# Changing a minibinder against serine acetyltransferase

The target is serine acetyltransferase from the Terrabacteria group.

Target sequence: MISYQDYKEELLEAAMKKDPSLKSKEEAVLYSPGIKALLSHYRAHELWIEGDYYEADEIAFKSRMETGIEIHPGAKIGRRTFIDHGMGIVIGETAEIGEDCLLYHGVTLGALANKKGKRHPSVGNNVMLGAGSVLLGDIKVGDNVKIGANAVVLENVESNSTAVGAPARVIKR

Starting binder: SEEKEELLMEALYIITTAKSMQEAILQLAAFFERLQRRDDDDDDDDDEFFEEMMRKMVRAAIPYFSGEISAEELEELMRRAFS

This is the structural model for those sequences.
């Protein structure tokens, strides 16, 4: 894992690029729910992979209370992720998100059933997950994908595409 | 059949009282998780059964939340999915 400080600096740089209303990195650290949630998750995930489950869960619980963003400590979230607003996000234990992704509020990465092992979606690099979208099960969403607002994704989505609707379908241009 | 009817009625309650598709999906997931916990058999076939049932429930709920079908039509769709 990269250091906490390097991870944090990259998050702040990404946020400054993506949110023109931010005046400074200091403002983002203090008042950005997405930055707070991702920084808390870095620490919760670190504890989780070391087997300190109670401590990891406590951090995630407090973060959810503070930010409205629910990230299970087991989730793997890549570098330079940007969460825009973020209220109502739910990310399950075995979810994977690559690098340079953008998540809007109300996004769900959920399982279809409670089972051991991988049961949540895997999302590649440079993916945009639209507000209120729901991705369910052990599905793969490729790199450079855009998921439309309120889409319900039940099947794999190939790289370099846009998927919209409920159930989601790939649109081609 | 009584167990199937109770499962159906609870799922219908969840979907028809939810304020959004997201809320319905999250509550259905919690409901199926509770059902799986009560089954003491740690059988992978049970996991696949619940996944397929959840997928069928989600697919049935979509036209309901879009306004294409009524609650009565939703119940009929779900009964076919459980058969």
């Amino acid at each position: 894992m990269i250091s906490y400080q390097d991870y944090k600096e990259e998050l702040l740089e990404a946020a400054m690029k993506k949110d023109p209303s931010l005046k400074s990195k200091e403002e983002a650290v203090l008042y950005s729910p997405g930055i707070k949630a991702l920084l808390s998750h870095y620490r919760a995930h670190e504890l989780w992979i070391e087997g300190d489950y109670y401590e990891a869960d406590e951090i995630a619980f407090k973060s959810r209370m503070e930010t409205g963003i629910e990230i299970h400590p087991g989730a793997k979230i890549g570098r330079r992720t940007f969460i825009d607003h973020g209220m109502g996000i739910v990310i399950g234990e075995t979810a994977e998100i690559g690098e340079d992704c953008l998540l809007y509020h109300g996004v769900t990465l959920g399982a279809l059933a409670n089972k051991k092992g991988k049961r949540h979606p895997s999302v590649g690099n440079n993916v945009m997950l639209g507000a209120g979208s729901v991705l369910l099960g052990d599905i793969k969403v490729g790199d450079n994908v855009k998921i439309g607002a309120n889409a319900v994704v039940l099947e794999n989505v190939e790289s370099n595409s846009t998927a919209v609707g409920a159930p989601a379908r790939v649109i081609k241009r | 059949s009584e167990e199937k009817e109770e499962l159906l009625m609870e799922a219908l309650y969840i979907i028809t009282t939810a304020k959004s598709m997201q809320e319905a999906i999250l509550q259905l997931a919690a409901f199926f998780e509770r059902l799986q916990r009560r089954d003491d058999d740690d059988d992978d076939d049970d996991d696949e059964f619940f996944e397929e049932m959840m997928r069928k429930m989600v697919r049935a709920a979509i036209p309901y939340f879009s306004g294409e079908i009524s609650a009565e039509e939703l119940e009929e769709l779900m009964r076919r999915a459980f058969s």

Every structure and binding outcome here is a computational prediction, and none comes from an assay.

1. We begin with Q22→E, R55→F and V58→P. Binder Q22 hydrogen-bonds to target G88, G106 and T108, R55 grazes target L112, and V58 rests on target L136 and L154. With these changes in place, the binder is predicted to fall far below the starting design, our first reference. No reliable pose emerges, perhaps because proline disrupts helix 3.

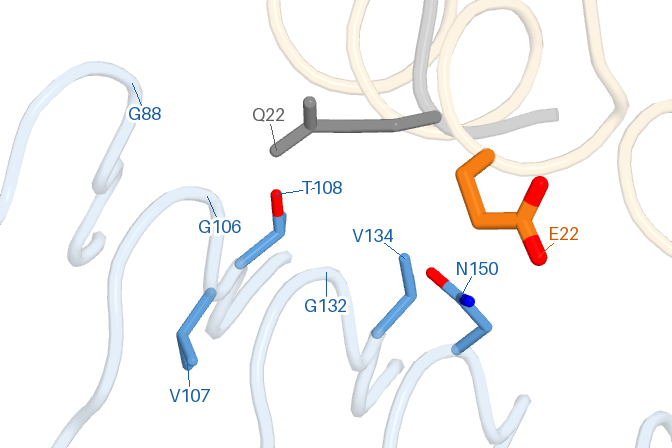
Q22→E near target G88, G106 and T108, with the old side chain gray, the new one orange and target residues blue. Throughout, dashed lines are the polar contacts of just the one model drawn; the description keeps to bonds found in a majority of the models.

2. Next come L28→V, E33→Q and M54→A. L28 has no lasting target contact, while E33 and M54 meet target N114 and L112, respectively. According to the prediction, this candidate binds better, and it becomes the reference. The pose shifts: Q33 and Q36 gain hydrogen bonds to the target's 112–114 loop, I25 reaches target V152, and Q22 loses its earlier bonds. A smaller residue 54 and a neutral 33 may let that loop settle closer.

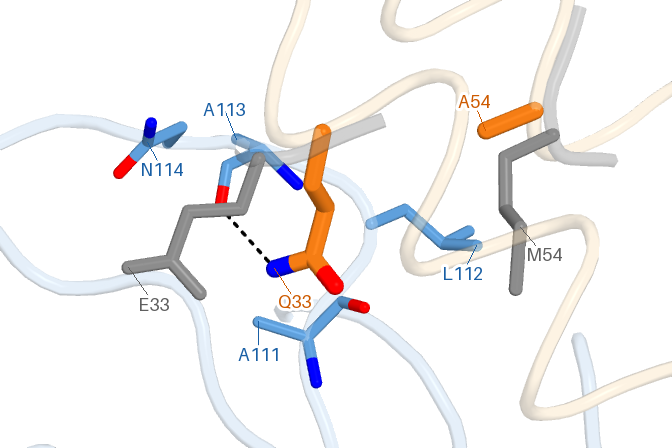
E33→Q and M54→A beside target A111 through N114.

3. Consider R37→E, R55→K and L77→E. R37 brushes target N114, R55 lies against target L112, and L77 makes no regular contact. Together they tend to leave predicted binding alone, so the reference stays. K55 adds a salt bridge to target E155 and contact with L154, without evident net benefit.

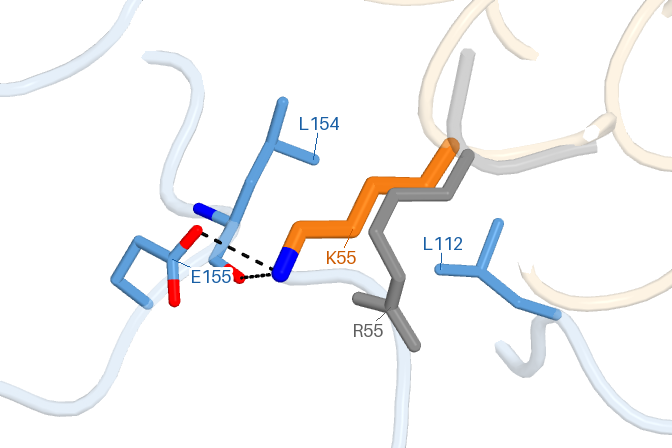
R55→K with target L112, L154 and E155.

4. Let's talk about Q22→N, R37→S and E51→F. Q22 now sits on target V134, R37 skims N114, and E51 meets A113. The set leaves computed binding about the same and is dropped. N22 bonds to the target's G132 backbone, and F51 covers target L112 and A113, suggesting both positions have some latitude.

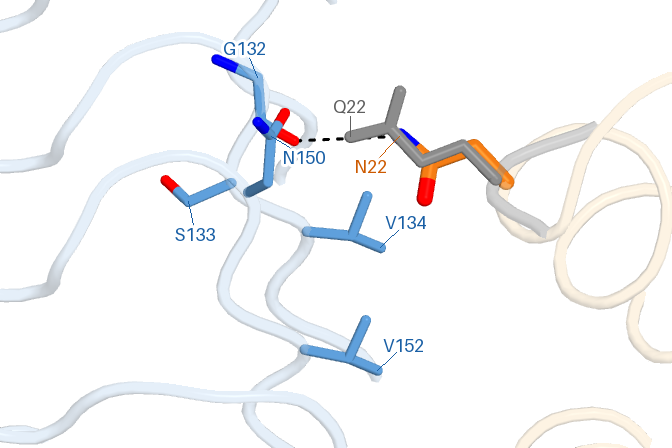
Q22→N near target G132, V134 and N150.

5. Now we have L26→E, R37→V and I62→L. L26 and R37 hardly reach the target, whereas I62 leans on its A166 and P167. The predicted verdict is essentially unchanged binding, and the reference stands. L62 keeps those partners and adds target V152, so a similarly sized hydrophobic residue seems acceptable.

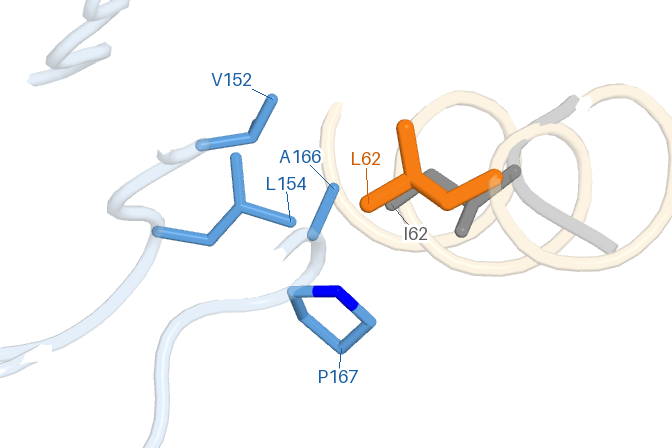
I62→L among target V152, A166 and P167.

6. This candidate carries Q36→E, R37→F and R55→K. Q36 hydrogen-bonds to the target backbone at L112 and N114, R37 grazes target N114, and R55 contacts L112. Taken together, the changes are predicted to disfavor binding and are discarded. E36 loses those bonds, although K55 again pairs with target E155. Glutamate's side chain cannot donate hydrogen bonds as glutamine's does, a likely cause.

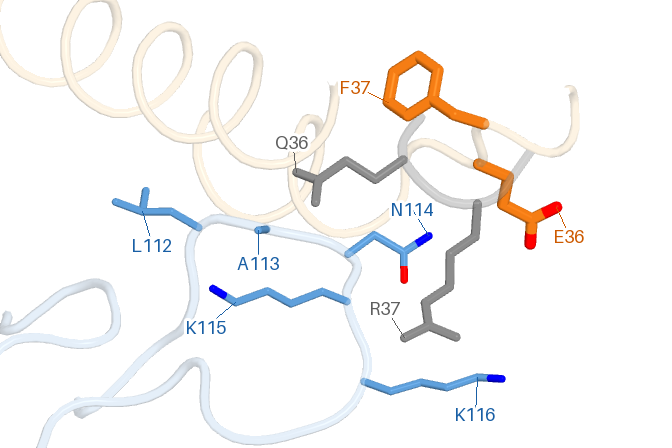
Q36→E and R37→F along target L112 through K116.

7. We turn to A29→I, E51→R and R55→G. A29 just reaches target L112, R55 rests against it, and E51 touches target A113. With these in place, the modelled binder badly underperforms the reference, which stays. There is no dependable pose. Glycine may loosen helix 3, and R51 may repel target K115.

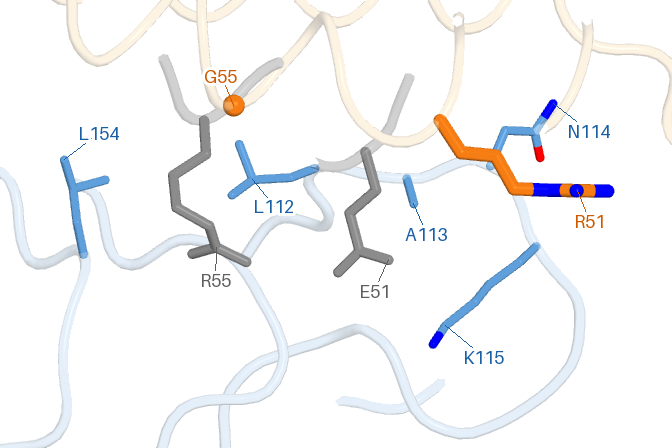
E51→R and R55→G near target L112, A113 and K115.

8. Next are Q33→M, E51→L and A54→R. Q33 bonds to the target's A113 backbone, E51 touches that same residue, and A54 meets target L112. The prediction has this candidate binding worse, so it is set aside. M33 and L51 spread over the loop and R54 bonds to it, but binder Q36 loses its hydrogen bonds. Extra packing apparently cannot replace them.

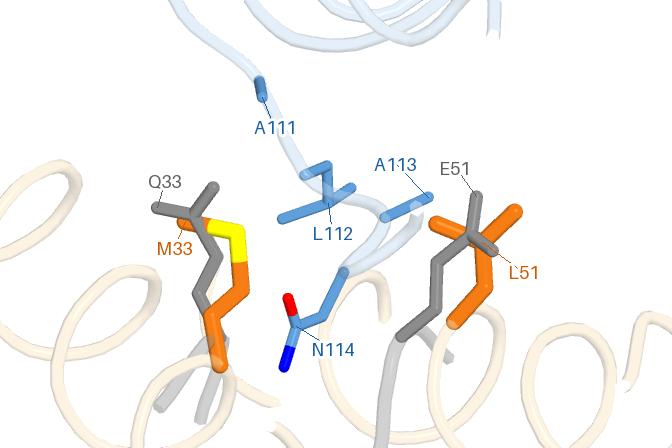
Q33→M and E51→L beside target A111 through N114.

9. Consider A29→M, A54→E and I62→F. Both alanines lie by target L112, and I62 contacts target A166 and P167. The combination sharply worsens predicted binding and is dropped. The binder cannot be placed reliably, possibly because three enlarged side chains crowd the interface.

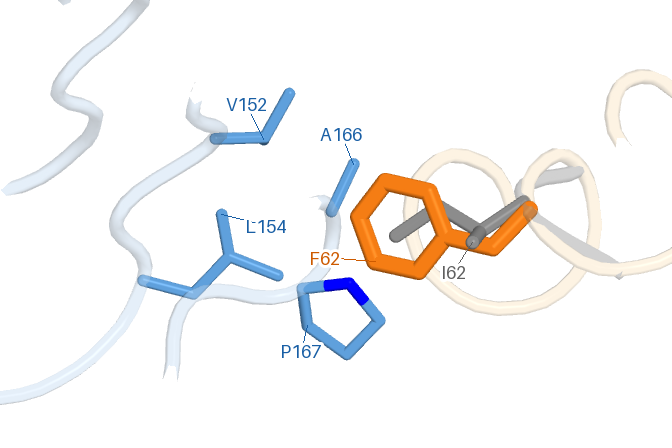
I62→F with target V152, L154, A166 and P167.

10. Let's talk about I25→G, A54→R and R59→K. I25 covers target V134 and V152, A54 meets target L112, and R59 lies on target L154 while pairing with E155. These changes severely hurt computed binding, and the reference holds. No trustworthy pose appears. Since candidate 8 kept a pose with R54, suspicion leans toward losing I25's hydrophobic bulk or altering position 59.

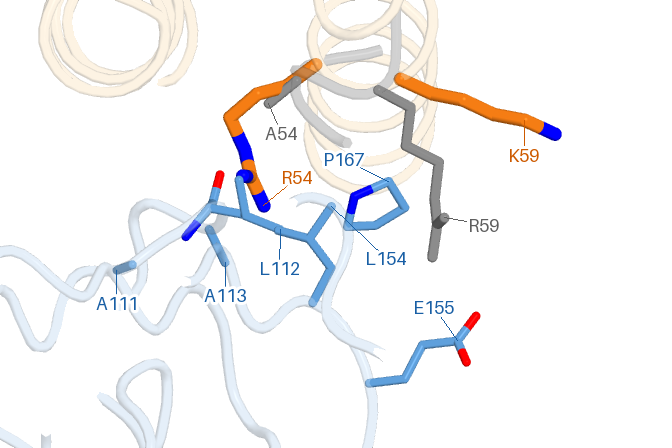
R59→K and A54→R laid onto the earlier design's pose, near target L112, L154 and E155.

11. Now take A29→E, E51→P and V58→S. A29 skims target L112, E51 touches A113, and V58 nestles against target L136 and L154. The computed verdict is greatly reduced binding, so nothing carries forward. Without a credible pose, we can only suspect the proline in a helix and the polar groups facing leucines.

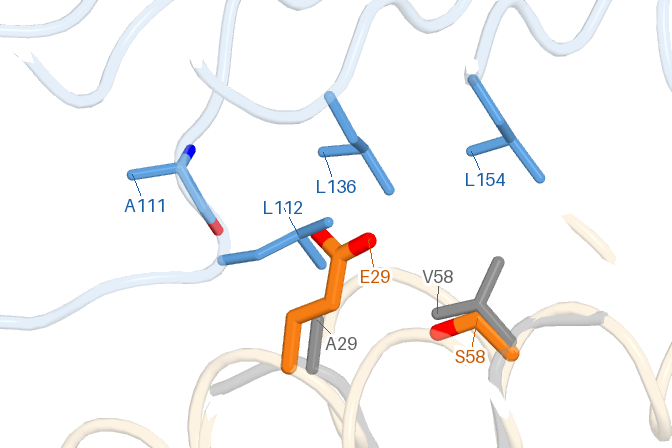
V58→S and A29→E laid onto the earlier design's pose, near target L112, L136 and L154.

12. Here the changes are L26→A, R37→M and R59→K. L26 and R37 make only glancing contact, while R59 engages target L154 and E155. As a group, they are predicted to disfavor binding strongly and are rejected. The pose is unresolved. K59 is shared with candidate 10, making it a suspect, but the contacts don't explain so large a loss.

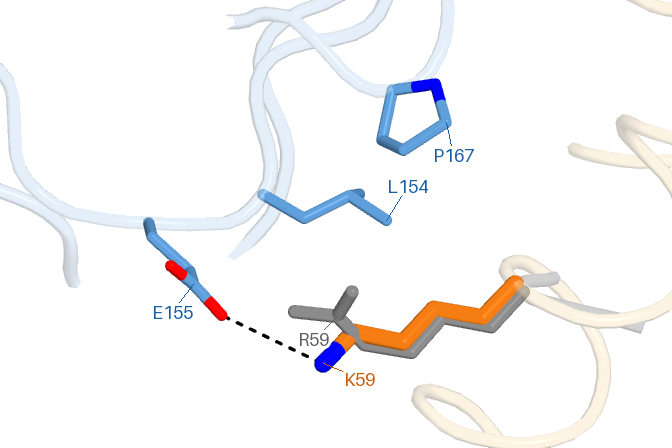
R59→K beside target L154, E155 and P167.

13. We move to Y13→E, R55→K and S66→N. Of the old residues, only R55 steadily touches the target, at L112. With these in place, the binder is expected to outbind the reference, and replaces it. K55 pairs with target E155, binder R38 pairs with target E93, and N66 brushes target A166. The salt bridges may help, but K55 brought no overall gain in candidates 3 and 6, so it cannot take the credit alone.

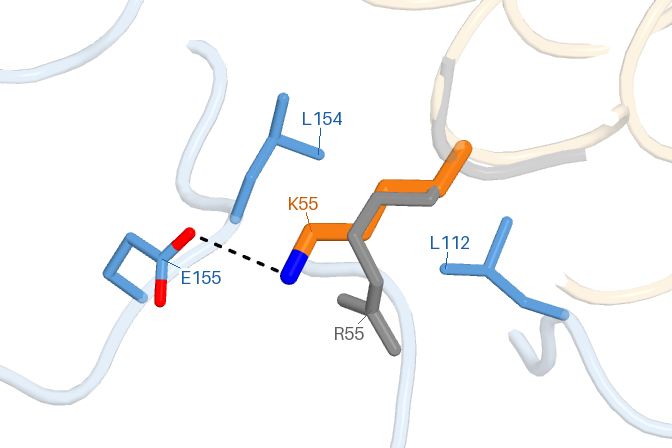
R55→K with target L112, L154 and E155.

14. Next come I25→L, Q33→E and I62→Y. I25 contacts target V134 and V152, Q33 bonds to target A113, and I62 meets target A166 and P167. According to the prediction, this candidate binds far worse, and we keep the reference. No clear pose forms. E33 was compatible with the starting pose, while an aromatic 62 also featured in candidate 9, so crowding there is plausible.

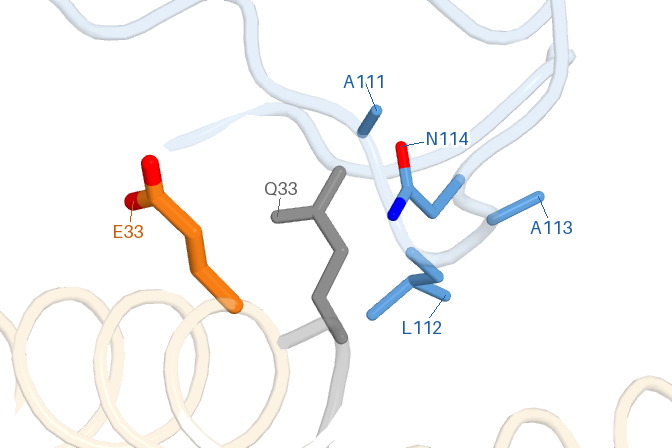
Q33→E laid onto the earlier design's pose, beside target A111 through N114.

15. Consider E52→R, K55→M and R59→W. E52 has no stable target partner, while K55 and R59 touch target L112 and L154, respectively, and both pair with E155. The set improves predicted binding and becomes the reference. Both salt bridges go, but M55 keeps target L112, W59 spans target L154, E155 and P167, and N66 bonds to the target's A166 backbone. Broad packing by the ring may outweigh exposed charge pairs.

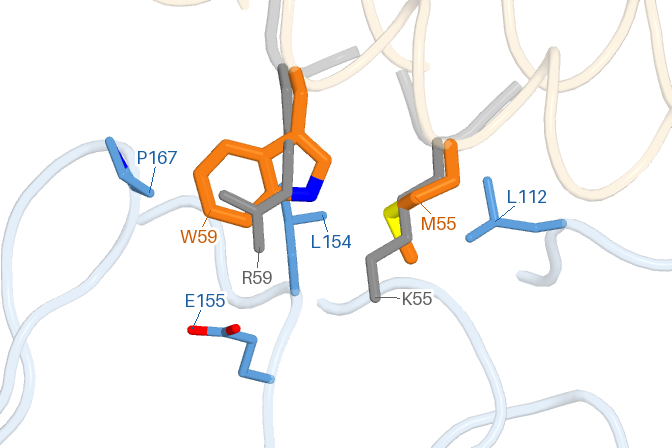
R59→W and K55→M with target L112, L154, E155 and P167.

16. Let's talk about L26→M, Q36→A and V58→L. L26 rests on target T108 and V134, Q36 bonds to the target's 112–114 loop, and V58 meets target L136 and L154. The changes greatly hurt modelled binding and are dropped. No convincing pose remains. Alanine cannot make Q36's side-chain bonds, a likely cost, and L58 may be too large.

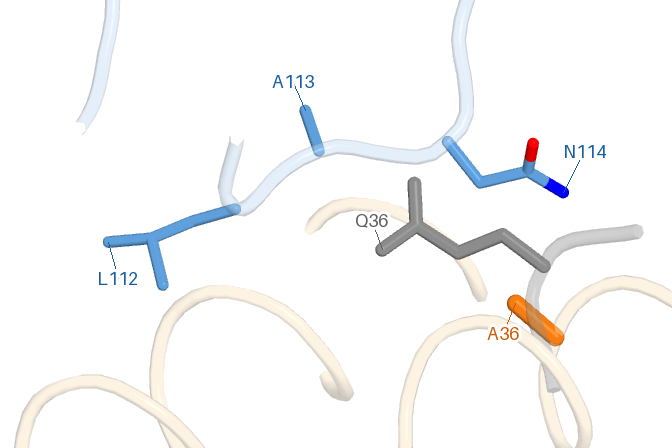
Q36→A beside target L112, A113 and N114.

17. Now come R37→L, A54→G and N66→L. R37 grazes target N114, A54 sits against target L112, and N66 bonds to target A166. The predicted verdict is reduced binding, leaving the reference in place. L37 gains packing, but G54 scarcely reaches its partner and L66 loses the hydrogen bond. Either loss, or glycine's flexibility, could be responsible.

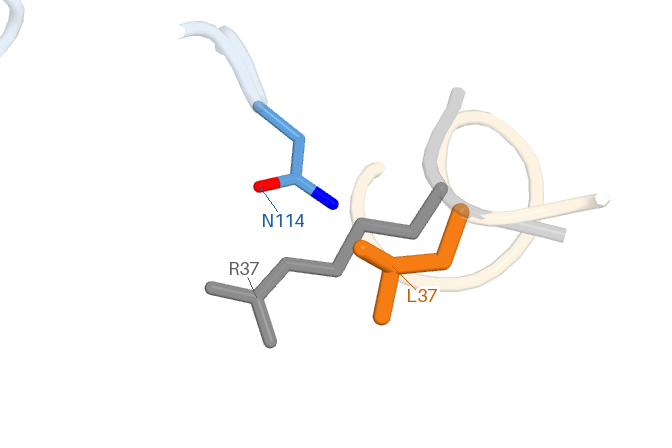
R37→L next to target N114.

18. Take A29→V, R37→E and P63→A. A29 lightly touches target A111 and L112, R37 skims target N114, and P63 has no persistent contact. Taken together, these are predicted to favor binding, giving a new reference. V29 settles against target L112, and binder D47 and E51 engage target K115, while Q33 and Q36 keep a revised set of loop bonds. Valine may fill a small gap, and removing proline may steady helix 3.

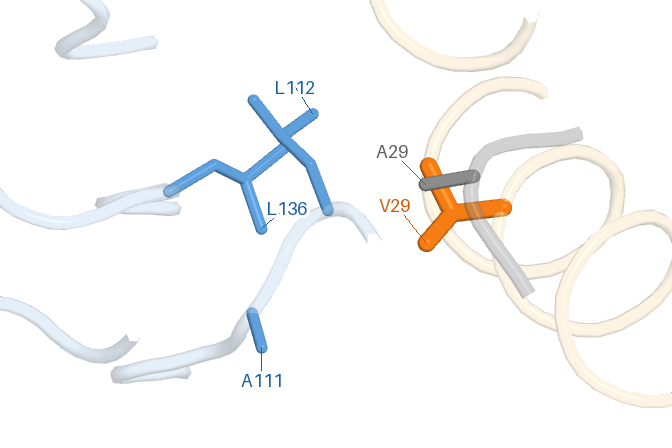
A29→V near target A111, L112 and L136.

Candidate 18 is the best overall, predicted to bind far better than the start, with a confidently modelled interface. It accumulates Y13→E, L28→V, A29→V, E33→Q, R37→E, E52→R, M54→A, R55→M, R59→W, P63→A and S66→N.

Final binder: SEEKEELLMEALEIITTAKSMQEAILQVVAFFQRLQERDDDDDDDDDEFFERMAMKMVWAAIAYFNGEISAEELEELMRRAFS

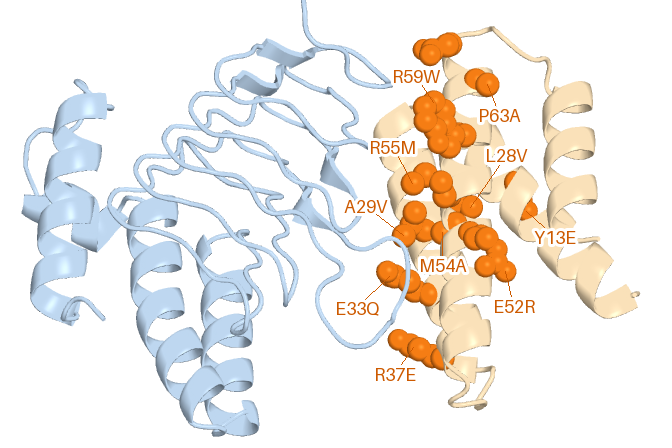
The whole final complex, with the target pale blue, the binder pale orange and side chains that differ from the start as orange spheres.

So what does this target want? Every change comes in a group, so preferences at single positions are inferences. The predictions favor a fitted hydrophobic face on binder helices 2 and 3. Compact V29 and A54 join M55 around target L112, I25 meets target V152, and L26 covers target T108 and V134. V58 and a broad W59 lie on target L154, with the ring extending to P167.

Around that face, they favor neutral amides at binder positions 22, 33, 36 and 66 that bond to the target's backbone, especially Q36, and acidic residues at 47 and 51 beside target K115. Binder position 37 seems permissive.

They disfavor candidates that put proline or glycine in the contacting helices, remove the amide at 36, or carry lysine at 59, an aromatic ring at 62, or anything larger than valine at 29.